Design review of a minibinder against archaeal NusA

The target is the probable transcription termination protein NusA from Archaea, possibly a single domain of it.

Target sequence: MVKIGNDELKCIASFEELTGAAVEDCMLEENSFTFLVRKGDLGKAIGKGGQTIQRVRQQFGKNIRVVENAEEIEKFAANLFAPVNVFEVKVQEKDGKKHVTVVVNEKDRGPAIGRDGEKVKMARAMLERRFGAELKLASRSER

Starting binder sequence: MSEEEEEEAEFLEEIIELIEEFIEEEKLSPEMEEEMKREIRRYREEGGDPDAIYWAYQIVLFMLQ

The two are predicted to dock like this:
Amino acid sequence: MVKIGNDELKCIASFEELTGAAVEDCMLEENSFTFLVRKGDLGKAIGKGGQTIQRVRQQFGKNIRVVENAEEIEKFAANLFAPVNVFEVKVQEKDGKKHVTVVVNEKDRGPAIGRDGEKVKMARAMLERRFGAELKLASRSER
Amino acid sequence: MSEEEEEEAEFLEEIIELIEEFIEEEKLSPEMEEEMKREIRRYREEGGDPDAIYWAYQIVLFMLQ
């Protein structure tokens, strides 16, 4: 059973009212709110000159992460780690469950994990909610 | 400071430079420009939240495409 809290519903409604972008999911974390917007709506969320997303940030008093939704699991997984460069996304299916490995360069592992693991935790939760898939972060040491 | 924290700090300084270069192009609203400059100052002087820098860079990348 999926439970969406009252706070999430209010935040989604406020975000959609401010931006005109369709929100398909959100996560409310201690320092940051993450909004999953419909594919093609990222421009509405940002607005001319960044004006719209600035109002969102002022309204919530939090850092705002915007993730653009995608139909393909590989693109969605890469979008979760933006702006960190993703080298490759591997998808394997085991016992009816997809296992997604996001590969970044070794130097980008820290940014992909984020302070206190917050970025990778957000990415793992969002991927599970959207695709029912497990996430693993890997790095490569080669050129 | 851990290896991962050092790697993130290096990454953040790189994207801050890119954000600052973009600000010089005067394509941002005045309010947004001031917000980005404030968050960069906070990061460098007060140990500000990395997520504010990522937020700014996401906007820059969108506008460059």

All structures and outcomes here come from computational prediction, not measurement, and real binding may differ.

With Q to M at position 58, the binder is expected to bind about as tightly as the starting design. Binder Q58, in helix 3, hydrogen bonds to the backbone of target V66, whereas methionine rests against that residue. A polar contact is apparently traded for a nonpolar one of similar worth, and the starting sequence remains the working design.

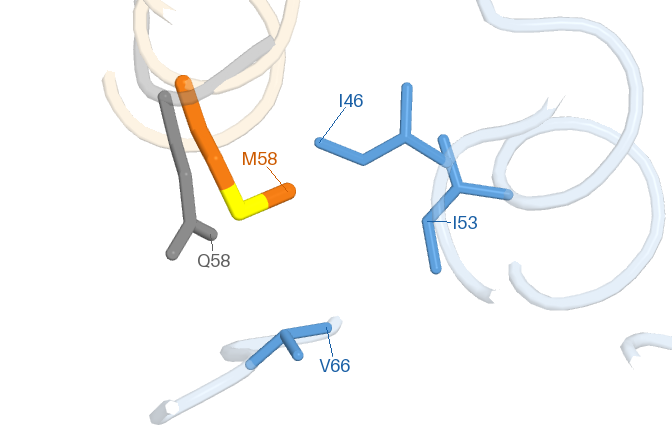
Q to M at position 58 near target I46, I53 and V66, with the old side chain gray, the new one orange and target residues blue. In every panel, a dashed line is a polar contact in that particular model; the text follows the consensus of the predictions, so the two can differ.

For the design with E to I at position 7, L to K at position 28 and D to Q at position 49, the predicted interface is worse. Binder E7, in helix 1, lies against target K107 and hydrogen bonds to the G110 backbone, which an isoleucine side chain cannot do. In the binder's loops, L28 grazes target G49 and D49 hydrogen bonds to target N63. The new complex has no reliable placement, so the cause stays open, and the changes are dropped.

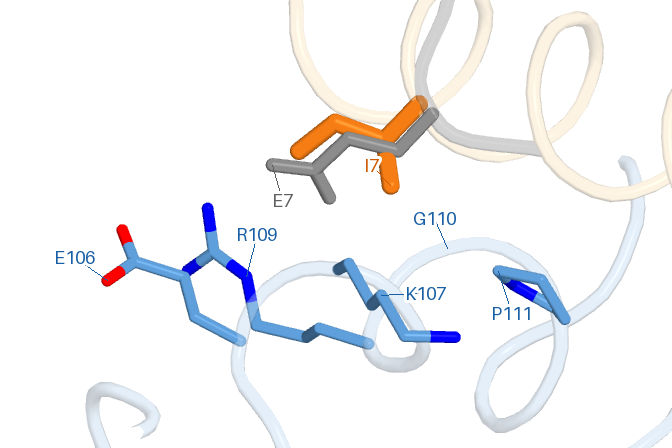
E to I at position 7, with target E106, K107, R109, G110 and P111.

Changing E to W at position 7 and D to L at position 51 lowers predicted affinity. Binder D51, in helix 3, hydrogen bonds to target S32, touches N63 and forms a salt bridge with R65, though it also sits near the like-charged E118. Both changes put hydrophobic groups in polar surroundings, a possible cost, but the binder's position is too uncertain to tell. Neither is kept.

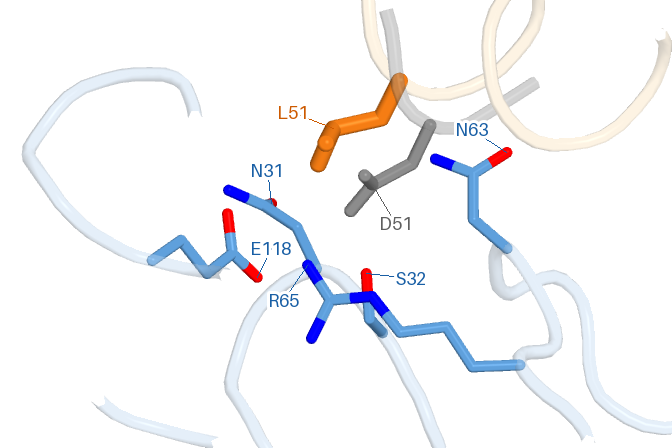
D to L at position 51, with target S32, N63, R65 and E118.

E to N at position 8 may make the binder less potent than the working design, according to the prediction. Binder E8 leans on target P111 from helix 1. Asparagine is shorter and uncharged, so it may suit this spot near several basic target residues less well, although no dependable model of the complex confirms that. E8 stays.

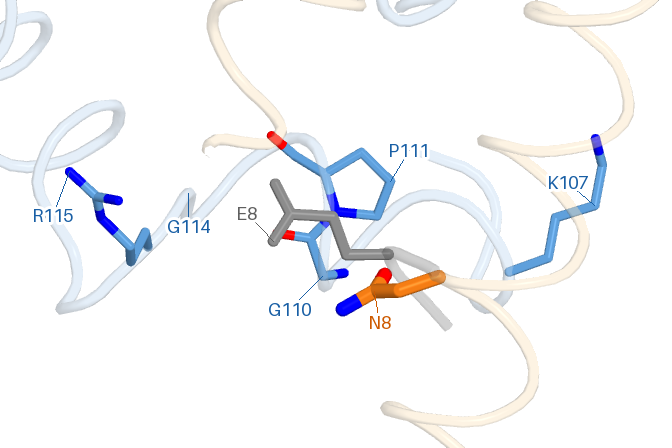
E to N at position 8, with target K107, G110, P111 and R115.

E to F at position 7 with E to M at position 8 gives a worse predicted binder. The two glutamates meet target K107, G110 and P111, and replacing both removes negative charge from a face that approaches basic side chains. That is only a possible explanation, since the binder again has no settled position. The working design is unchanged.

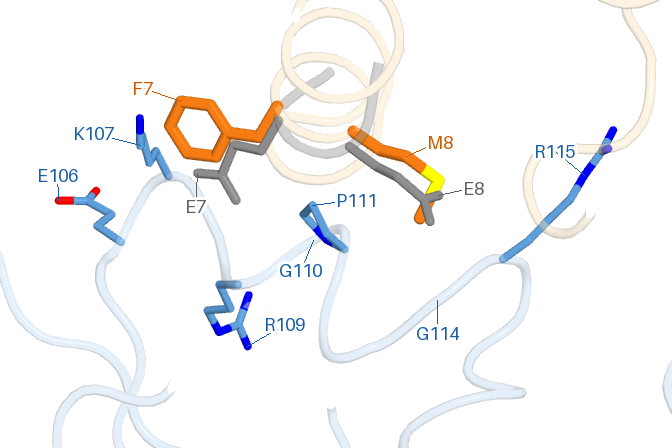
E to F at position 7 and E to M at position 8, with target K107, R109, G110, P111 and R115.

With D to N at position 51, the binder is expected to bind about as tightly as before. Asparagine stays against target N63 and gives up the bonds to S32 and R65, but it hydrogen bonds to E118, whose charge opposed the aspartate. Gain and loss seem to cancel, suggesting that charge is optional here. The change is not adopted.

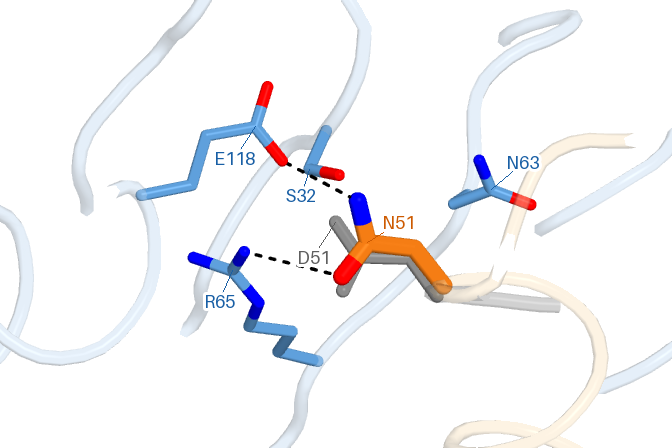
D to N at position 51, with target S32, N63, R65 and E118.

For the variant with E to L at position 4, the predicted interface is far better. Binder E4, in helix 1, packs only against target G110, while leucine reaches R109 and I113 as well. Glycine leaves the target helix exposed, and a branched hydrophobic side chain probably covers that surface and the neighbouring isoleucine better than a carboxylate can. Binder F11 also gains target P83, and binder Q58 gains target I53 and the I64 backbone, though binder S29 loses its hydrogen bond to target G49. This becomes the working design.

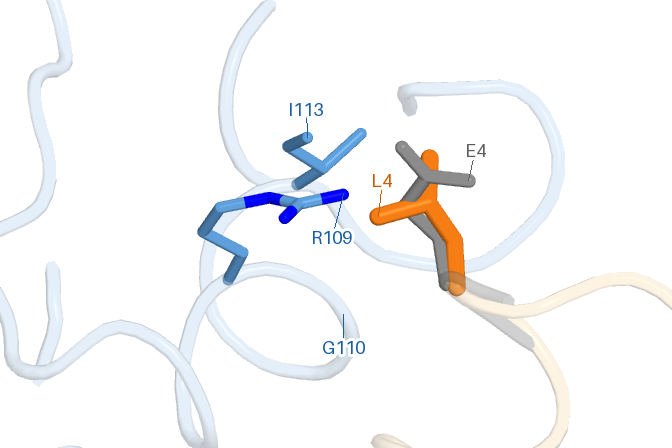
E to L at position 4, with target R109, G110 and I113.

Changing L to N at position 4, E to P at position 7 and P to I at position 50 sharply lowers predicted affinity. The design gives up the leucine on target R109, G110 and I113, the glutamate on K107 and G110, and the helix 3 proline against R115. Proline at position 7 could also distort helix 1. No trustworthy binding geometry emerges to separate these effects, and all are discarded.

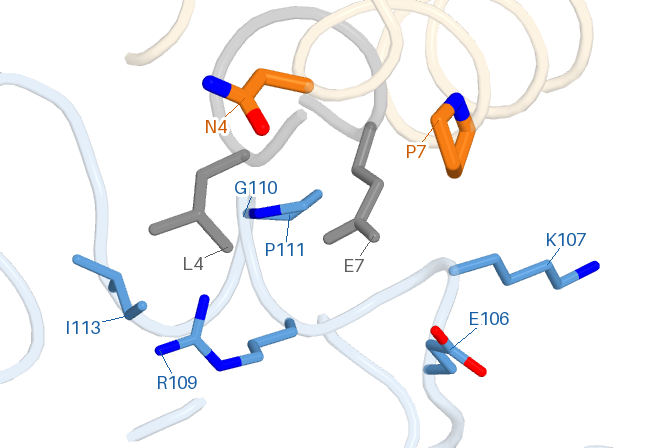
L to N at position 4 and E to P at position 7, with target K107, R109, G110 and I113.

F to I at position 11 with P to Q at position 50 is predicted to leave the binder far less potent. The ring of binder F11 spans target P83, V84 and P111, a nonpolar patch that the smaller isoleucine may cover poorly. However, binder P50, which touches target R115, is replaced too, and the new contacts cannot be placed with confidence. Both original residues stay.

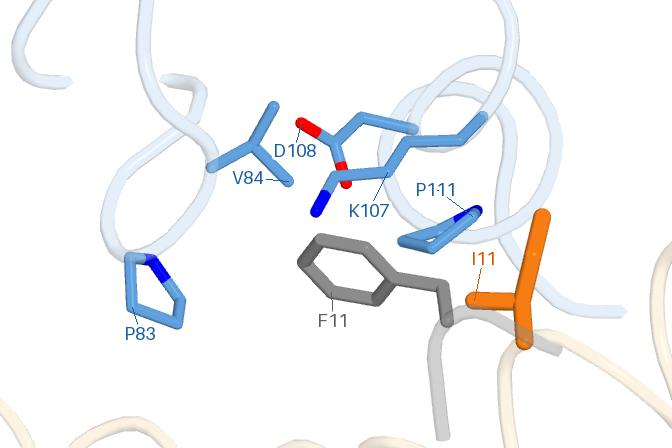
F to I at position 11, with target P83, V84 and P111.

Y to E at position 54 gives a far worse predicted binder. Binder Y54, in helix 3, rests on target P83. Glutamate still touches that proline and adds a salt bridge to K119, but binder E8 loses target P111 and binder Q58 loses I53 and the I64 backbone. An aromatic ring against proline seems to be worth much more than an ion pair here, so Y54 stays.

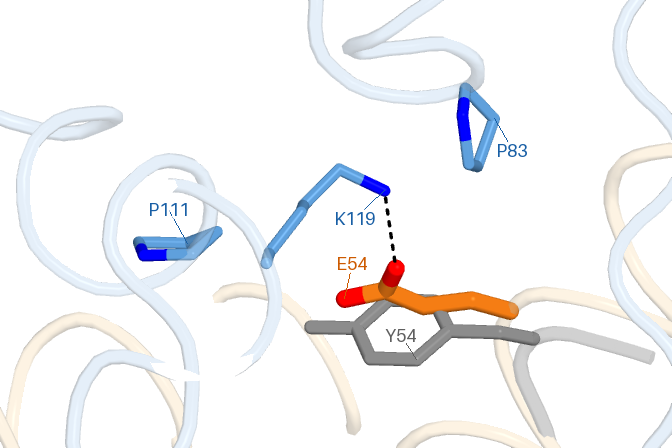
Y to E at position 54, with target P83, P111 and K119.

With W to F at position 55 and I to V at position 59, the binder is expected to bind more tightly. Both helix 3 side chains shrink but remain hydrophobic. F55 keeps target I53 and R57 and exchanges Q54 for I64, while V59 keeps I46 and lets go of G50 and I53. Elsewhere, binder S29 regains its backbone hydrogen bond to target G49, and binder E3 pairs with target R109. Less bulk may let the helices seat better, though neither change can be credited alone. Both enter the working design.

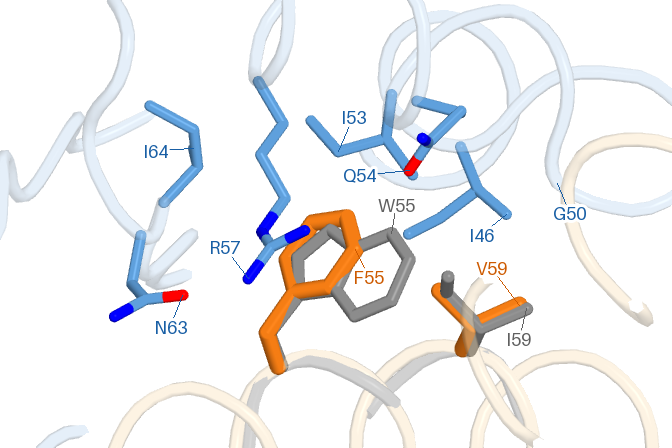
W to F at position 55 and I to V at position 59, with target I46, G50, I53, Q54, R57 and I64.

For the design with M to V at position 32 and Y to E at position 54, the predicted interface is far worse. In helix 2, valine touches target G50 and Q54 as methionine does, and binder E54 again meets target P83 and K119. Binder E7, E8 and D51 lose their contacts with target K107, P111 and R65, respectively. The drop resembles that from replacing the tyrosine alone, and the pair is set aside.

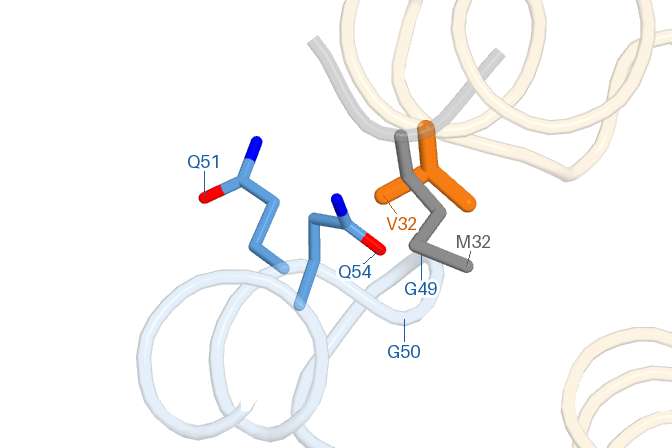
M to V at position 32, with target G49, G50, Q51 and Q54.

Changing L to E at position 4 and E to Q at position 31 greatly reduces predicted affinity. Binder position 31 makes no lasting target contact with either residue. The restored E4 forms a salt bridge with target R109 and touches G110 but misses I113, and binder F11 slips off target P83. Given the earlier gain from leucine alone, its removal is the likely cause. Neither change is carried forward.

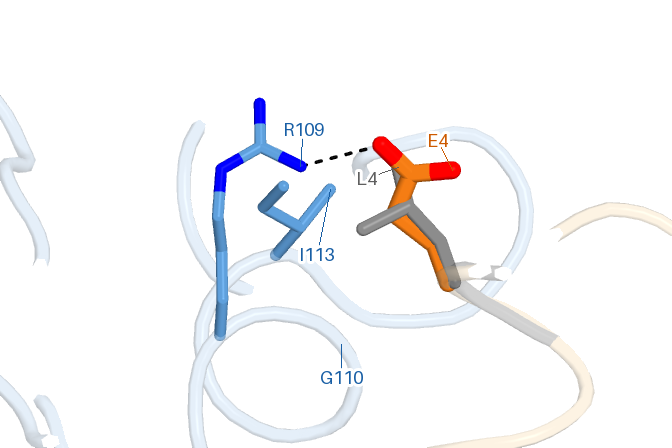
L to E at position 4, with target R109, G110 and I113.

M to V at position 32, on its own, is predicted to make the binder less potent. Its partners remain target G50 and Q54, so the local contacts do not explain the result. Farther away, binder D49, D51 and Q58 lose polar bonds to target N63, R65 and I64, perhaps because the short, branched valine shifts how the helices sit. M32 is retained.

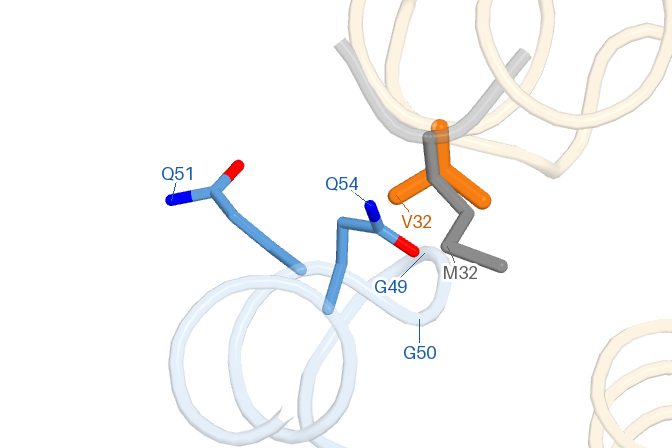
M to V at position 32, with target G49, G50, Q51 and Q54.

L to I at position 28 gives a worse predicted binder. This loop residue goes from brushing target G49 to resting against it, while binder P50 loses target R115. The contacts offer no clear reason for the decline, and leucine stays.

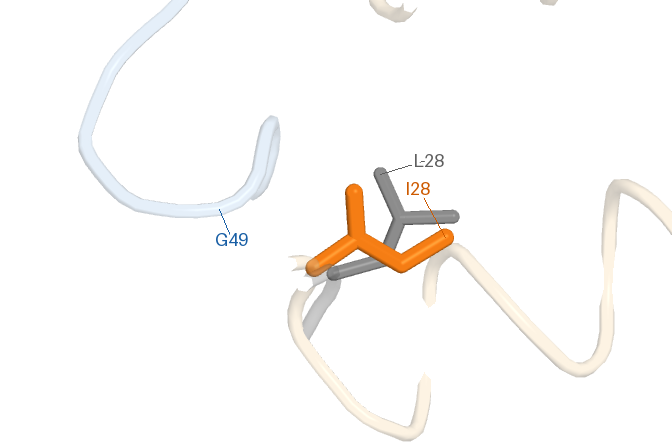
L to I at position 28, with target G49.

With E to R at position 14, E to D at position 39 and A to D at position 52, the binder is expected to bind more tightly. Binder E14 has no stable partner, whereas R14 reaches from helix 1 to form a salt bridge with target D108, despite the nearby positive K107. Binder D39 preserves a salt bridge to target R57, and D52 adds another where alanine only skims R57 and N63. Binder D49 and D51 lose their bonds to target N63 and R65. Better charge matching plausibly explains the net gain, though the individual shares are unknown. All three join the working design.

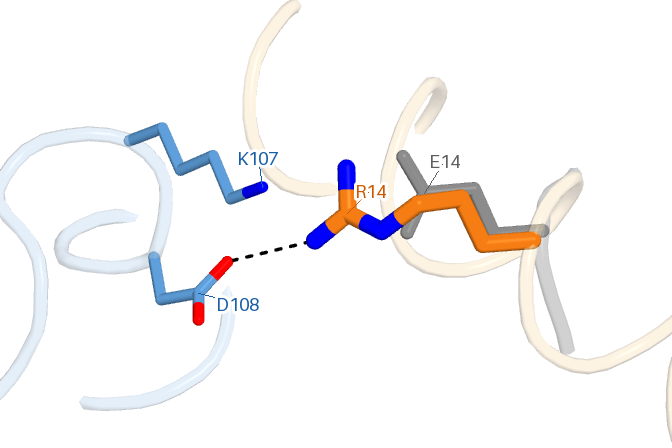
E to R at position 14, with target K107 and D108.

For the design with S to P at position 29 and Y to E at position 54, the predicted interface is worse. Proline keeps the serine's packing on target G49 and Q51, but it has no backbone NH, and the hydrogen bond to G49 disappears. Binder E54 pairs with target K119 and this time leaves P83 altogether. Either change could contribute, and neither is kept.

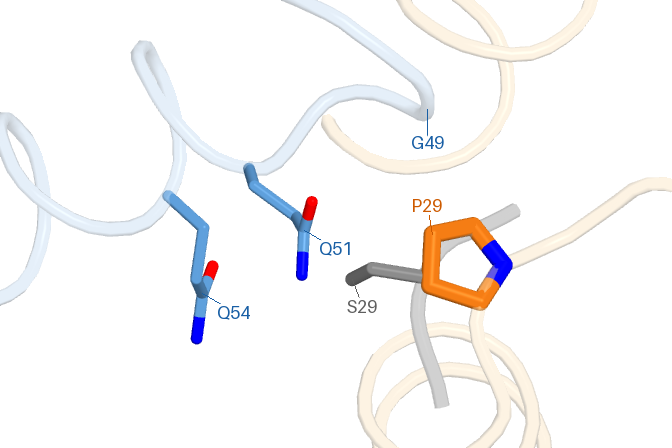
S to P at position 29, with target G49, Q51 and Q54.

Changing D to H at position 39 and L to F at position 61 lowers predicted affinity by a large margin. Histidine hardly reaches target R57, and the salt bridges to it from both binder D39 and E35 are gone. In helix 3, F61 adds target A82 to the leucine's contact with P83, but binder Y54 loses that proline. Lost charge pairing and crowding at P83 are both plausible causes, and the working design stands.

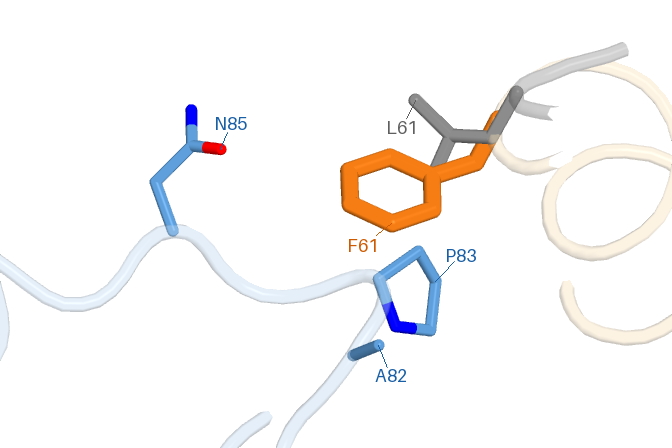
L to F at position 61, with target A82, P83 and N85.

The best design overall combines E to L at position 4, E to R at position 14, E to D at position 39, A to D at position 52, W to F at position 55 and I to V at position 59. It is predicted to bind far better than the starting design, with a confidently modelled interface.

Final binder sequence: MSELEEEEAEFLERIIELIEEFIEEEKLSPEMEEEMKRDIRRYREEGGDPDDIYFAYQVVLFMLQ

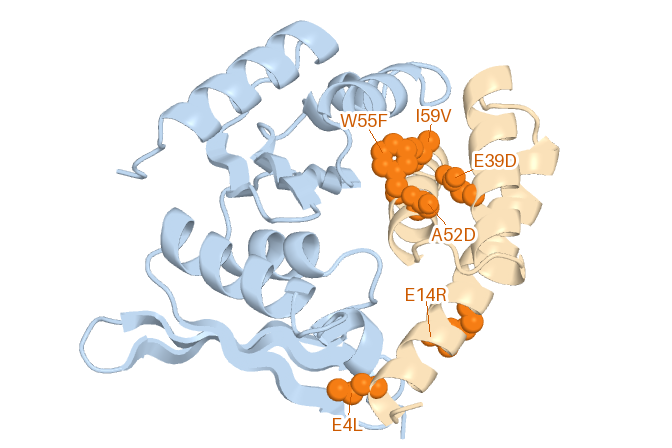
The whole final complex, with the target pale blue, the binder pale orange and side chains that differ from the start as orange spheres.

Against this target, the predictions most clearly favor a hydrophobic side chain, leucine, at binder position 4 over target R109, G110 and I113, and an aromatic one, tyrosine, at position 54 on target P83. Binder F11, Y57 and L61 also gather around that proline. Binder F55, V59 and F62 cover the nonpolar surface of target L42, I46, I53 and I64, with the smaller residues at 55 and 59 favored as a pair. Methionine is preferred to valine at binder position 32, and leucine to isoleucine at 28.

Around this core, the predictions favor complementary charge: binder E35, D39 and D52 at target R57, binder E7 and E8 at target R109 and R115, and binder R14 at target D108. Much of that support comes from combined changes. Binder position 51 tolerates asparagine and position 58 methionine, at least in the starting design. The predictions argue against stripping the glutamates from positions 7 and 8, and above all against trading the packing at 4 or 54 for a salt bridge.